Interviewer: This site mixes charged side chains with hydrophobic patches, so a binder must pack against it without stranding polar groups. The target is a cupin from Natrinema, and the binder is a nanobody.

Target: MRYSVVDPGDLERVDERPCDLRRLSDAAGMENVAINRFDAEPGEQLPLAYHSHETQEEVFVVLSGTLHVETPDEEFTVPQGSLFAVEPGAPQRAYNPDDADDSVSVIAVGAPAVDGDAVPYEPEE

Starting nanobody: EVQLVESGGGTVQPGGSLRLSCEVSGTTSKINAYGWDRQAPGKQRELVATIAPDGWTWYADSVKGRFAISRDKDKNTVYLEMNNLKPEDTAVYYCDVYGPRSAGDSERLSWGQGTQVTVSS

Modelled complex:
């Protein structure tokens, strides 16, 4: 199949997780890039935990709301229409804070799409 | 290869308490979260609680305020303290470990055989 259209609304939510996750690139049959849709209510986070990737670049494109991203050095806020880019080796945790007024919708992209690439980050020493 | 061994299940009356334990052994370097899920007869498996290595926790709405997940790093053991148990909490509880996938996703790397919790009225 040379072309496909994937509507997140036609997909079922992945098993109950910290927030609503839809696997777009899997539904499209893509192998080289990972693309996921996240919708986080106030107080939810996108990943299960802090992590970094050894080789993968990650991008979070904010479709609506404001995304907050915690890193070891500082916290970022990413408004609607902007993106947050993560180089390999940089740990981060994207979330929607408890006191947010709205949900946040994000397209997350990772390339190359490699499993087992990520390394958990433990901030306590 | 990760092995998970659950224990602590049993039968209790409504309002009772149980503490589940999960001993994690083997290679843990790829684990970015530990969790408990449960499956009631005829129902789909549902995620109940997770804990990250840094201590950050998440709970399903159905158990908030009643269940507490914790981890003893020295013993490599994950606990689920279940209080004020209700008949709807009756299920097989599984200990899970998760690793990261691409683009913010996670995947279940391994799970145990499960431990039965029965709340009889």
């Amino acid at each position: 199949m040379r072309y496909s259209v994937v509507d997140p609304g036609d997909l079922e939510r992945v098993d109950e997780r910290p927030c609503d996750l839809r696997r777009l690139s899997d539904a499209a049959g893509m192998e080289n890039v990972a693309i996921n849709r996240f919708d986080a209510e106030p107080g939810e986070q996108l990943p299960l935990a802090y992590h970094s990737h050894e080789t993968q670049e990650e991008v979070f494109v904010v479709l609506s709301g404001t995304l907050h991203v915690e890193t070891p050095d500082e916290e970022f806020t990413v408004p609607q229409g902007s993106l947050f880019a993560v180089e390999p080796g940089a740990p981060q945790r994207a979330y929607n804070p408890d006191d947010a007024d709205d949900s946040v919708s994000v397209i997350a992209v990772g390339a190359p799409a490699v499993d087992g690439d990520a390394v958990p980050y433990e901030p306590e020493e | 290869e990760v092995q998970l061994v659950e224990s602590g299940g049993g039968t209790v009356q409504p309002g009772g308490s149980l503490r589940l334990s999960c001993e994690v052994s083997g290679t843990t370097s790829k684990i970015n979260a530990y969790g408990w899920d449960r499956q009631a007869p005829g129902k789909q498996r549902e995620l109940v609680a997770t804990i990250a290595p840094d201590g950050w926790t998440w709970y399903a709405d159905s158990v908030k305020g009643r269940f507490a997940i914790s981890r003893d790093k020295d013993k490599n053991t994950v606990y689920l303290e279940m209080n004020n148990l209700k008949p709807e909490d009756t299920a097989v509880y599984y200990c899970d470990v998760y690793g990261p996938r691409s683009a913010g996703d996670s995947e279940r790397l391994s799970w145990g055989q499960g431990t039965q919790v029965t709340v009889s009225s």

What kind of evidence is there?

Designer: All structures and outcomes here are computed predictions about the interface, not measurements. Numbering runs sequentially along each chain, and residues are the binder's unless I call them the target's.

Interviewer: What do S29N in CDR1 and D105G in CDR3 do together?

Designer: They are predicted to be harmful. S29 only grazes target P120, while D105 forms a salt bridge with target R23. Losing that bridge may matter, but the variant cannot be placed reliably, and neither swap is isolated.

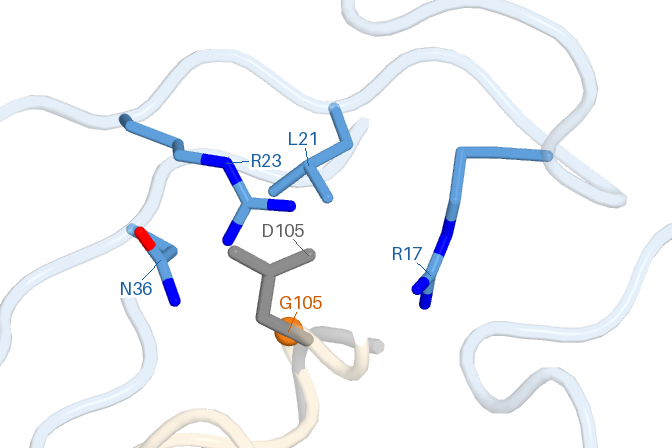
D105G near target R17, L21 and R23, with the old side chain gray, the new orange and target residues blue. Throughout, dashed lines are the polar contacts of just the one model drawn; the text goes by what most predictions agree on, which may be fewer bonds.

Interviewer: And I31L in CDR1 with D54E in CDR2?

Designer: The pair is predicted to be harmless, without helping. Residue 31 still brushes target P120, and the longer glutamate reaches beyond target P123 to Y50, Y121 and E122. Only improvements carry forward, so the parent sequence stays.

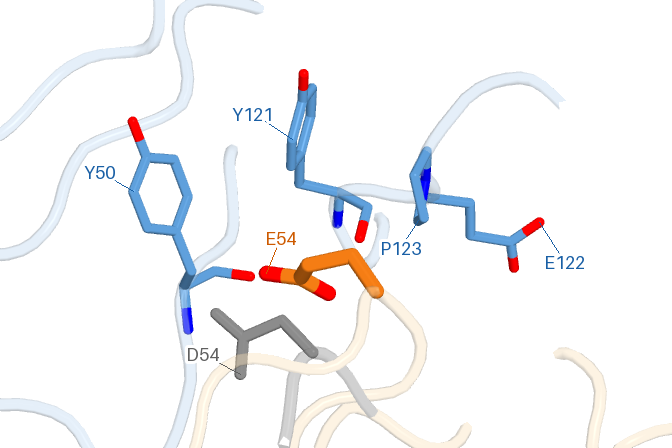
D54E beside target Y50, Y121, E122 and P123.

Interviewer: What about K30Y in CDR1?

Designer: The modelled interface rates about the same. Faint contacts with target G116 and P120 give way to one with target V119. The binder shifts and loses some CDR2 packing, at no apparent cost.

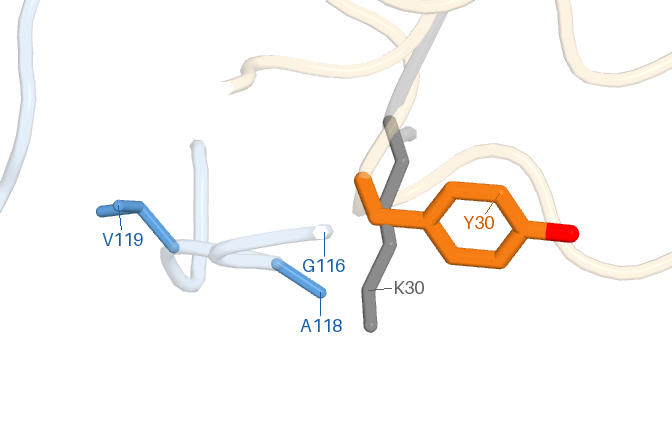
K30Y near target G116, A118 and V119.

Interviewer: R108K, in CDR3?

Designer: It is predicted to be neutral. Arginine has no consistent partner here, whereas lysine forms a salt bridge with target E16. Perhaps that pairing only repays the cost of shedding water.

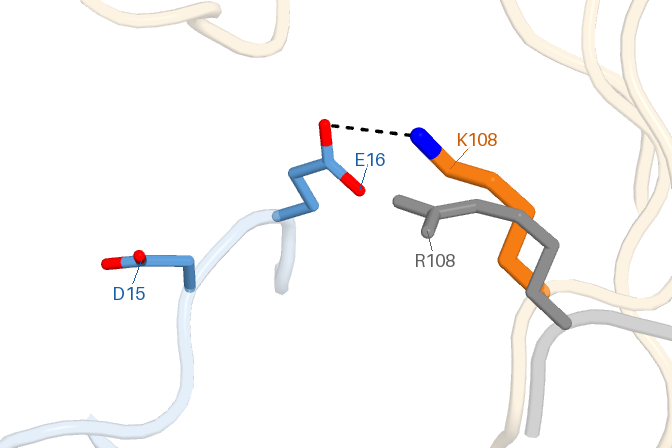
R108K near target D15 and E16.

Interviewer: How does the trial of P53S in CDR2 go?

Designer: The variant is about as likely to bind, by the model. Proline rests against target E122, while serine merely skims target P120, Y121 and E122, so the ring seems dispensable.

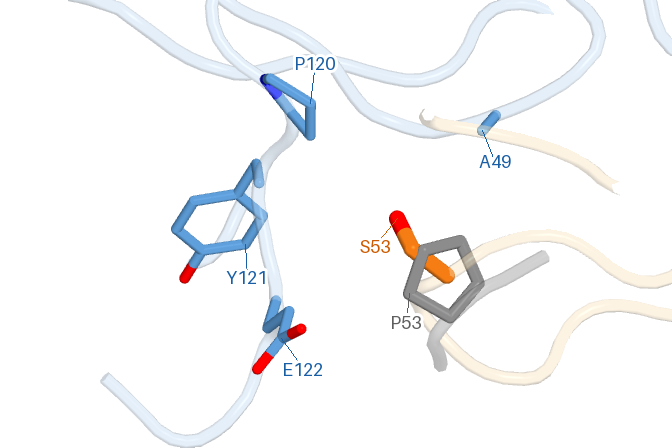
P53S beside target P120, Y121 and E122.

Interviewer: S102T and A103H together, in CDR3?

Designer: They are predicted to destabilize the complex. In the parent sequence, S102 hydrogen-bonds to target N36, Q56 and V114, and A103 nestles against target A34, A108 and V109. The variant has no dependable placement. Crowding is plausible, though either swap could be responsible.

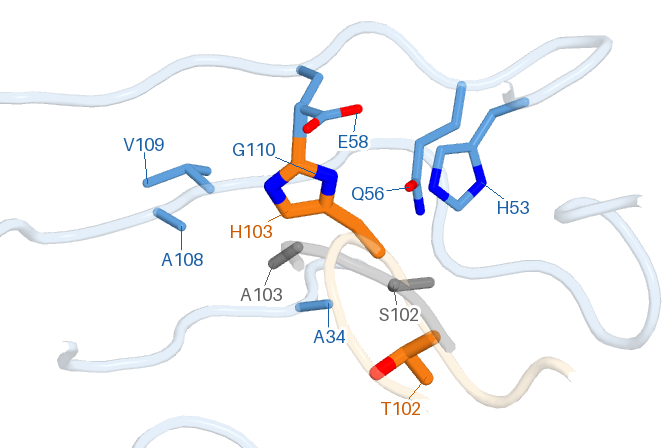
A103H and S102T among target A34, Q56, E58, A108 and V109.

Interviewer: What does P100F do in that loop?

Designer: This variant is expected to be a stronger binder, and becomes the parent sequence. Proline contacts only target A118, while phenylalanine also reaches target P47, L48, A49 and H51. Covering this largely nonpolar patch probably explains the gain. Neighbouring R101 also acquires a salt bridge with target D115.

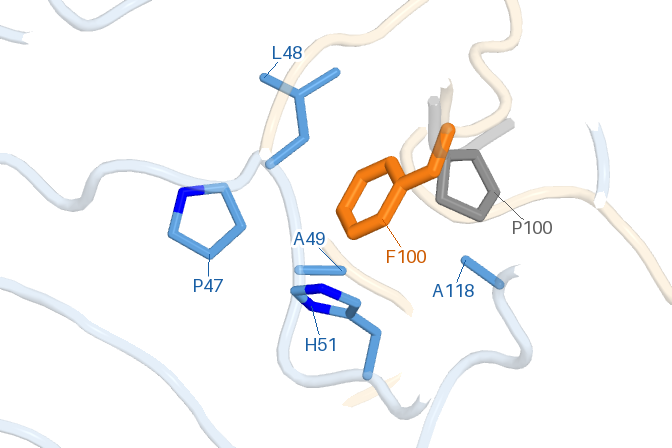
P100F against target P47, L48, A49, H51 and A118.

Interviewer: And Y98F, also in CDR3?

Designer: It is predicted to be harmless, but isn't kept. Either ring lies against target L48, suggesting that the hydroxyl adds little.

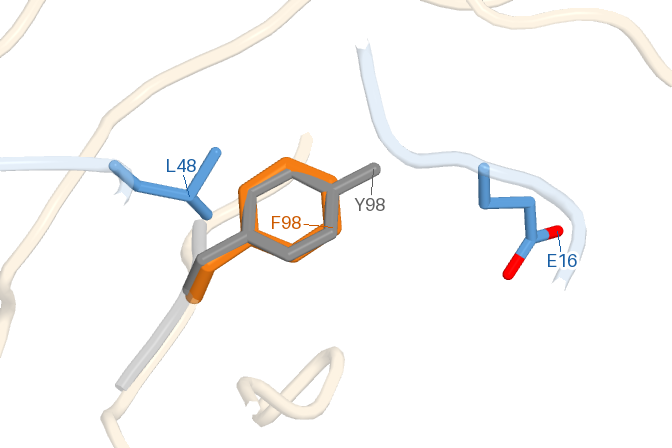
Y98F near target E16 and L48.

Interviewer: What about S29G with D105S?

Designer: The modelled interface deteriorates. Glycine loses a glancing contact with target P120. Serine trades aspartate's salt bridge to target R23, and its packing there and at target L21, for a hydrogen bond to that arginine. The lost charge is a plausible cause, though the swaps aren't separated.

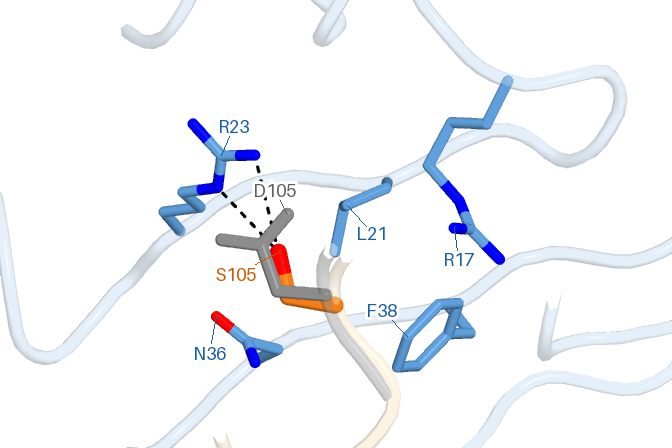
D105S near target R17, L21 and R23.

Interviewer: Y98R?

Designer: That variant is less likely to bind, by the model. Arginine hardly reaches target L48, and R101 loses its bridge to target D115. An aromatic ring probably suits the leucine better than a charged chain does.

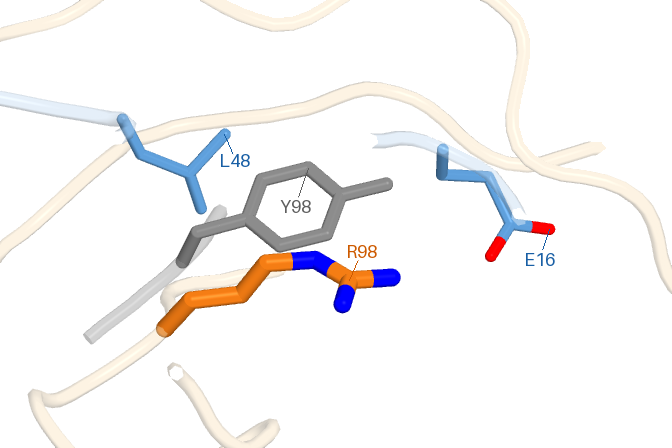
Y98R near target E16 and L48.

Interviewer: How does D105R fare?

Designer: It is predicted to be very harmful. No reliable arrangement emerges, so the new contacts are unknown. Replacing the acidic partner of target R23 with a positive charge presumably turns attraction into repulsion.

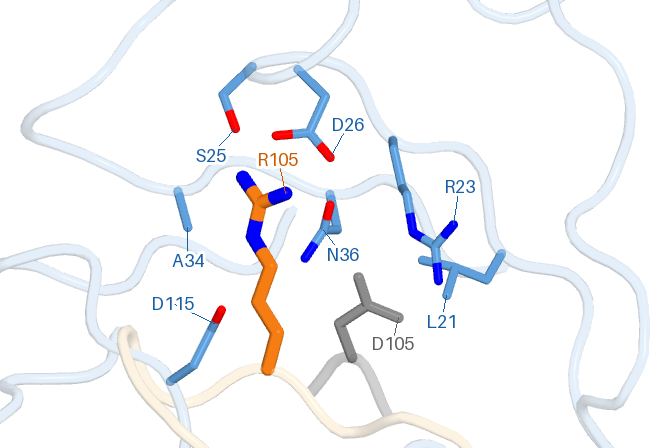
D105R laid onto the earlier design's pose, near target L21, R23 and D26.

Interviewer: And W56Y in CDR2 with Y98F?

Designer: The modelled interface holds level, so the parent sequence stands. Tyrosine keeps tryptophan's packing against target Q45 without its hydrogen bond, and F98 still meets target L48.

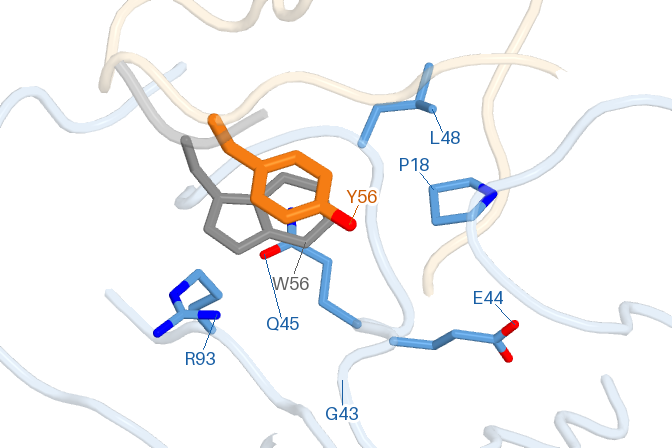
W56Y near target P18, Q45 and R93.

Interviewer: What happens when D54E accompanies S102A?

Designer: The pair is predicted to stabilize the complex greatly, and both swaps are kept. Where aspartate made only faint contacts, glutamate sits against target A49 and Y50 and hydrogen-bonds to target Q45 and the Y50 backbone. Alanine gives up serine's bonds to target Q56 and V114, but touches target A113, and its backbone bonds to target D115 as well as N36. Binder K30 also gains a salt bridge with the target's own E54. D54E made little difference alongside I31L, but that was another background, so neither swap earns sole credit.

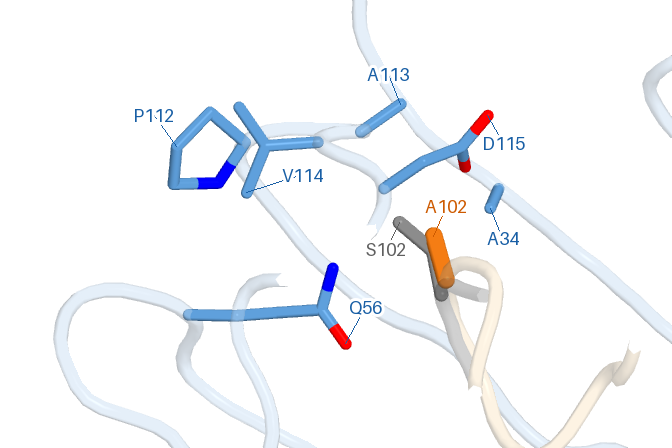
S102A among target Q56, A113, V114 and D115.

Interviewer: What about A102V?

Designer: This is expected to be a much weaker binder. Valine adds packing against target A34, Q56 and V114, but the backbone bond to target D115 disappears, as do K30's bridge and binder E54's bond to target Q45. The branched side chain may push the binder out of position.

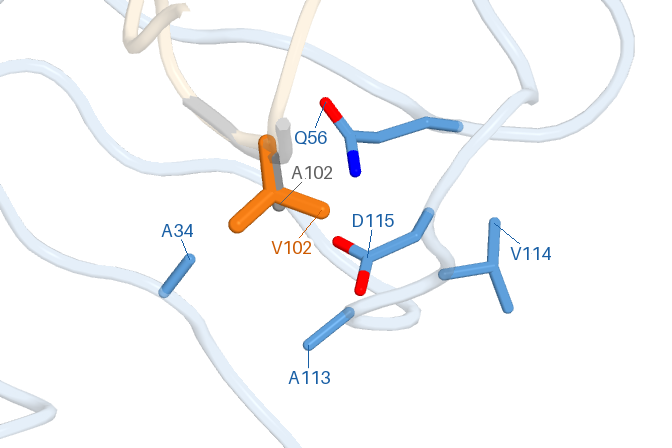
A102V among target A34, Q56, A113, V114 and D115.

Interviewer: And F100I?

Designer: The modelled interface improves, and the swap joins the parent sequence. Isoleucine retains target L48, A49, H51 and A118, losing target P47 and a backbone bond to target G116. N32 in CDR1 now meets target A49 and hydrogen-bonds to the target's A118 backbone, so the smaller side chain may let it settle closer.

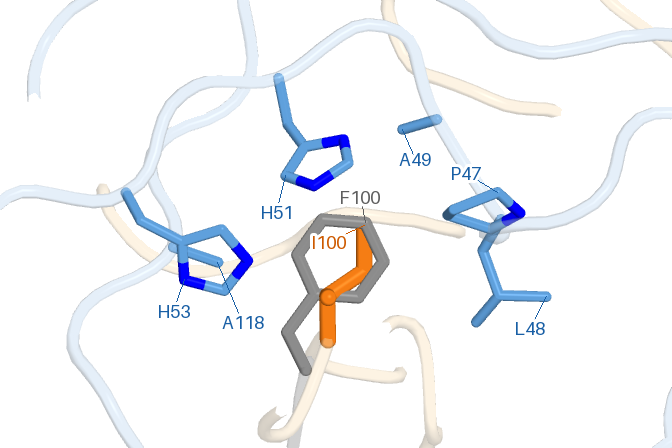
F100I beside target L48, A49, H51 and A118.

Interviewer: What does A103S do?

Designer: It is predicted to destabilize the complex severely. Serine replaces packing against target A108 and V109 with hydrogen bonds to their backbones, while N32, E54 and W56 on the binder lose contacts. Those new bonds may not repay the cost of burying a hydroxyl in a tight space.

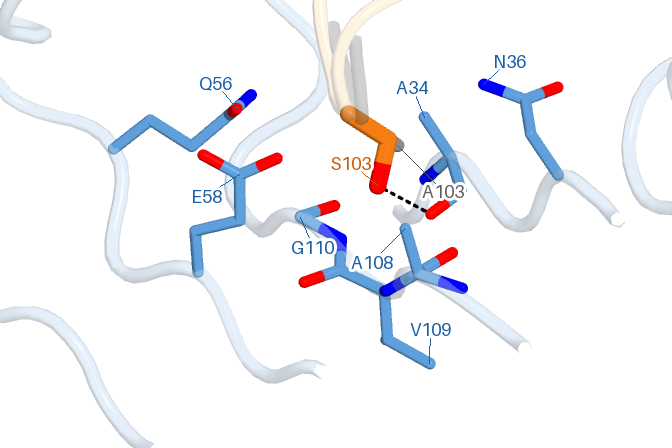
A103S among target A34, N36, A108 and V109.

Interviewer: Which design comes out best overall?

Designer: The one carrying D54E, P100I and S102A, expected to be a much stronger binder than the start: EVQLVESGGGTVQPGGSLRLSCEVSGTTSKINAYGWDRQAPGKQRELVATIAPEGWTWYADSVKGRFAISRDKDKNTVYLEMNNLKPEDTAVYYCDVYGIRAAGDSERLSWGQGTQVTVSS

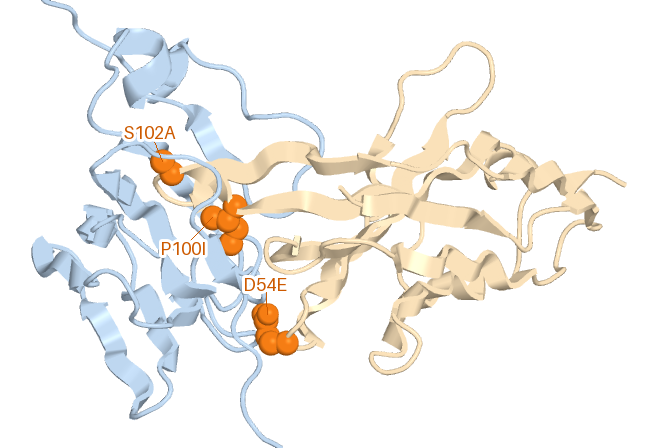
The whole final complex, with the target pale blue, the binder pale orange and side chains that differ from the start as orange spheres.

Interviewer: So what does this target want from a binder?

Designer: The predictions favor a closely fitted CDR3. That means an aromatic ring at 98 against target L48, a sizeable hydrophobic group at 100, preferably isoleucine, alanines at 102 and 103, and aspartate at 105 facing target R23. In CDR2, they favor glutamate at 54 reaching target Q45 and Y50, a benefit seen only together with A102. They disfavor arginine at 98 or 105, valine at 102 and even a hydroxyl at 103. Extra contacts at one residue are no guarantee of a better predicted fit when others are lost across the interface.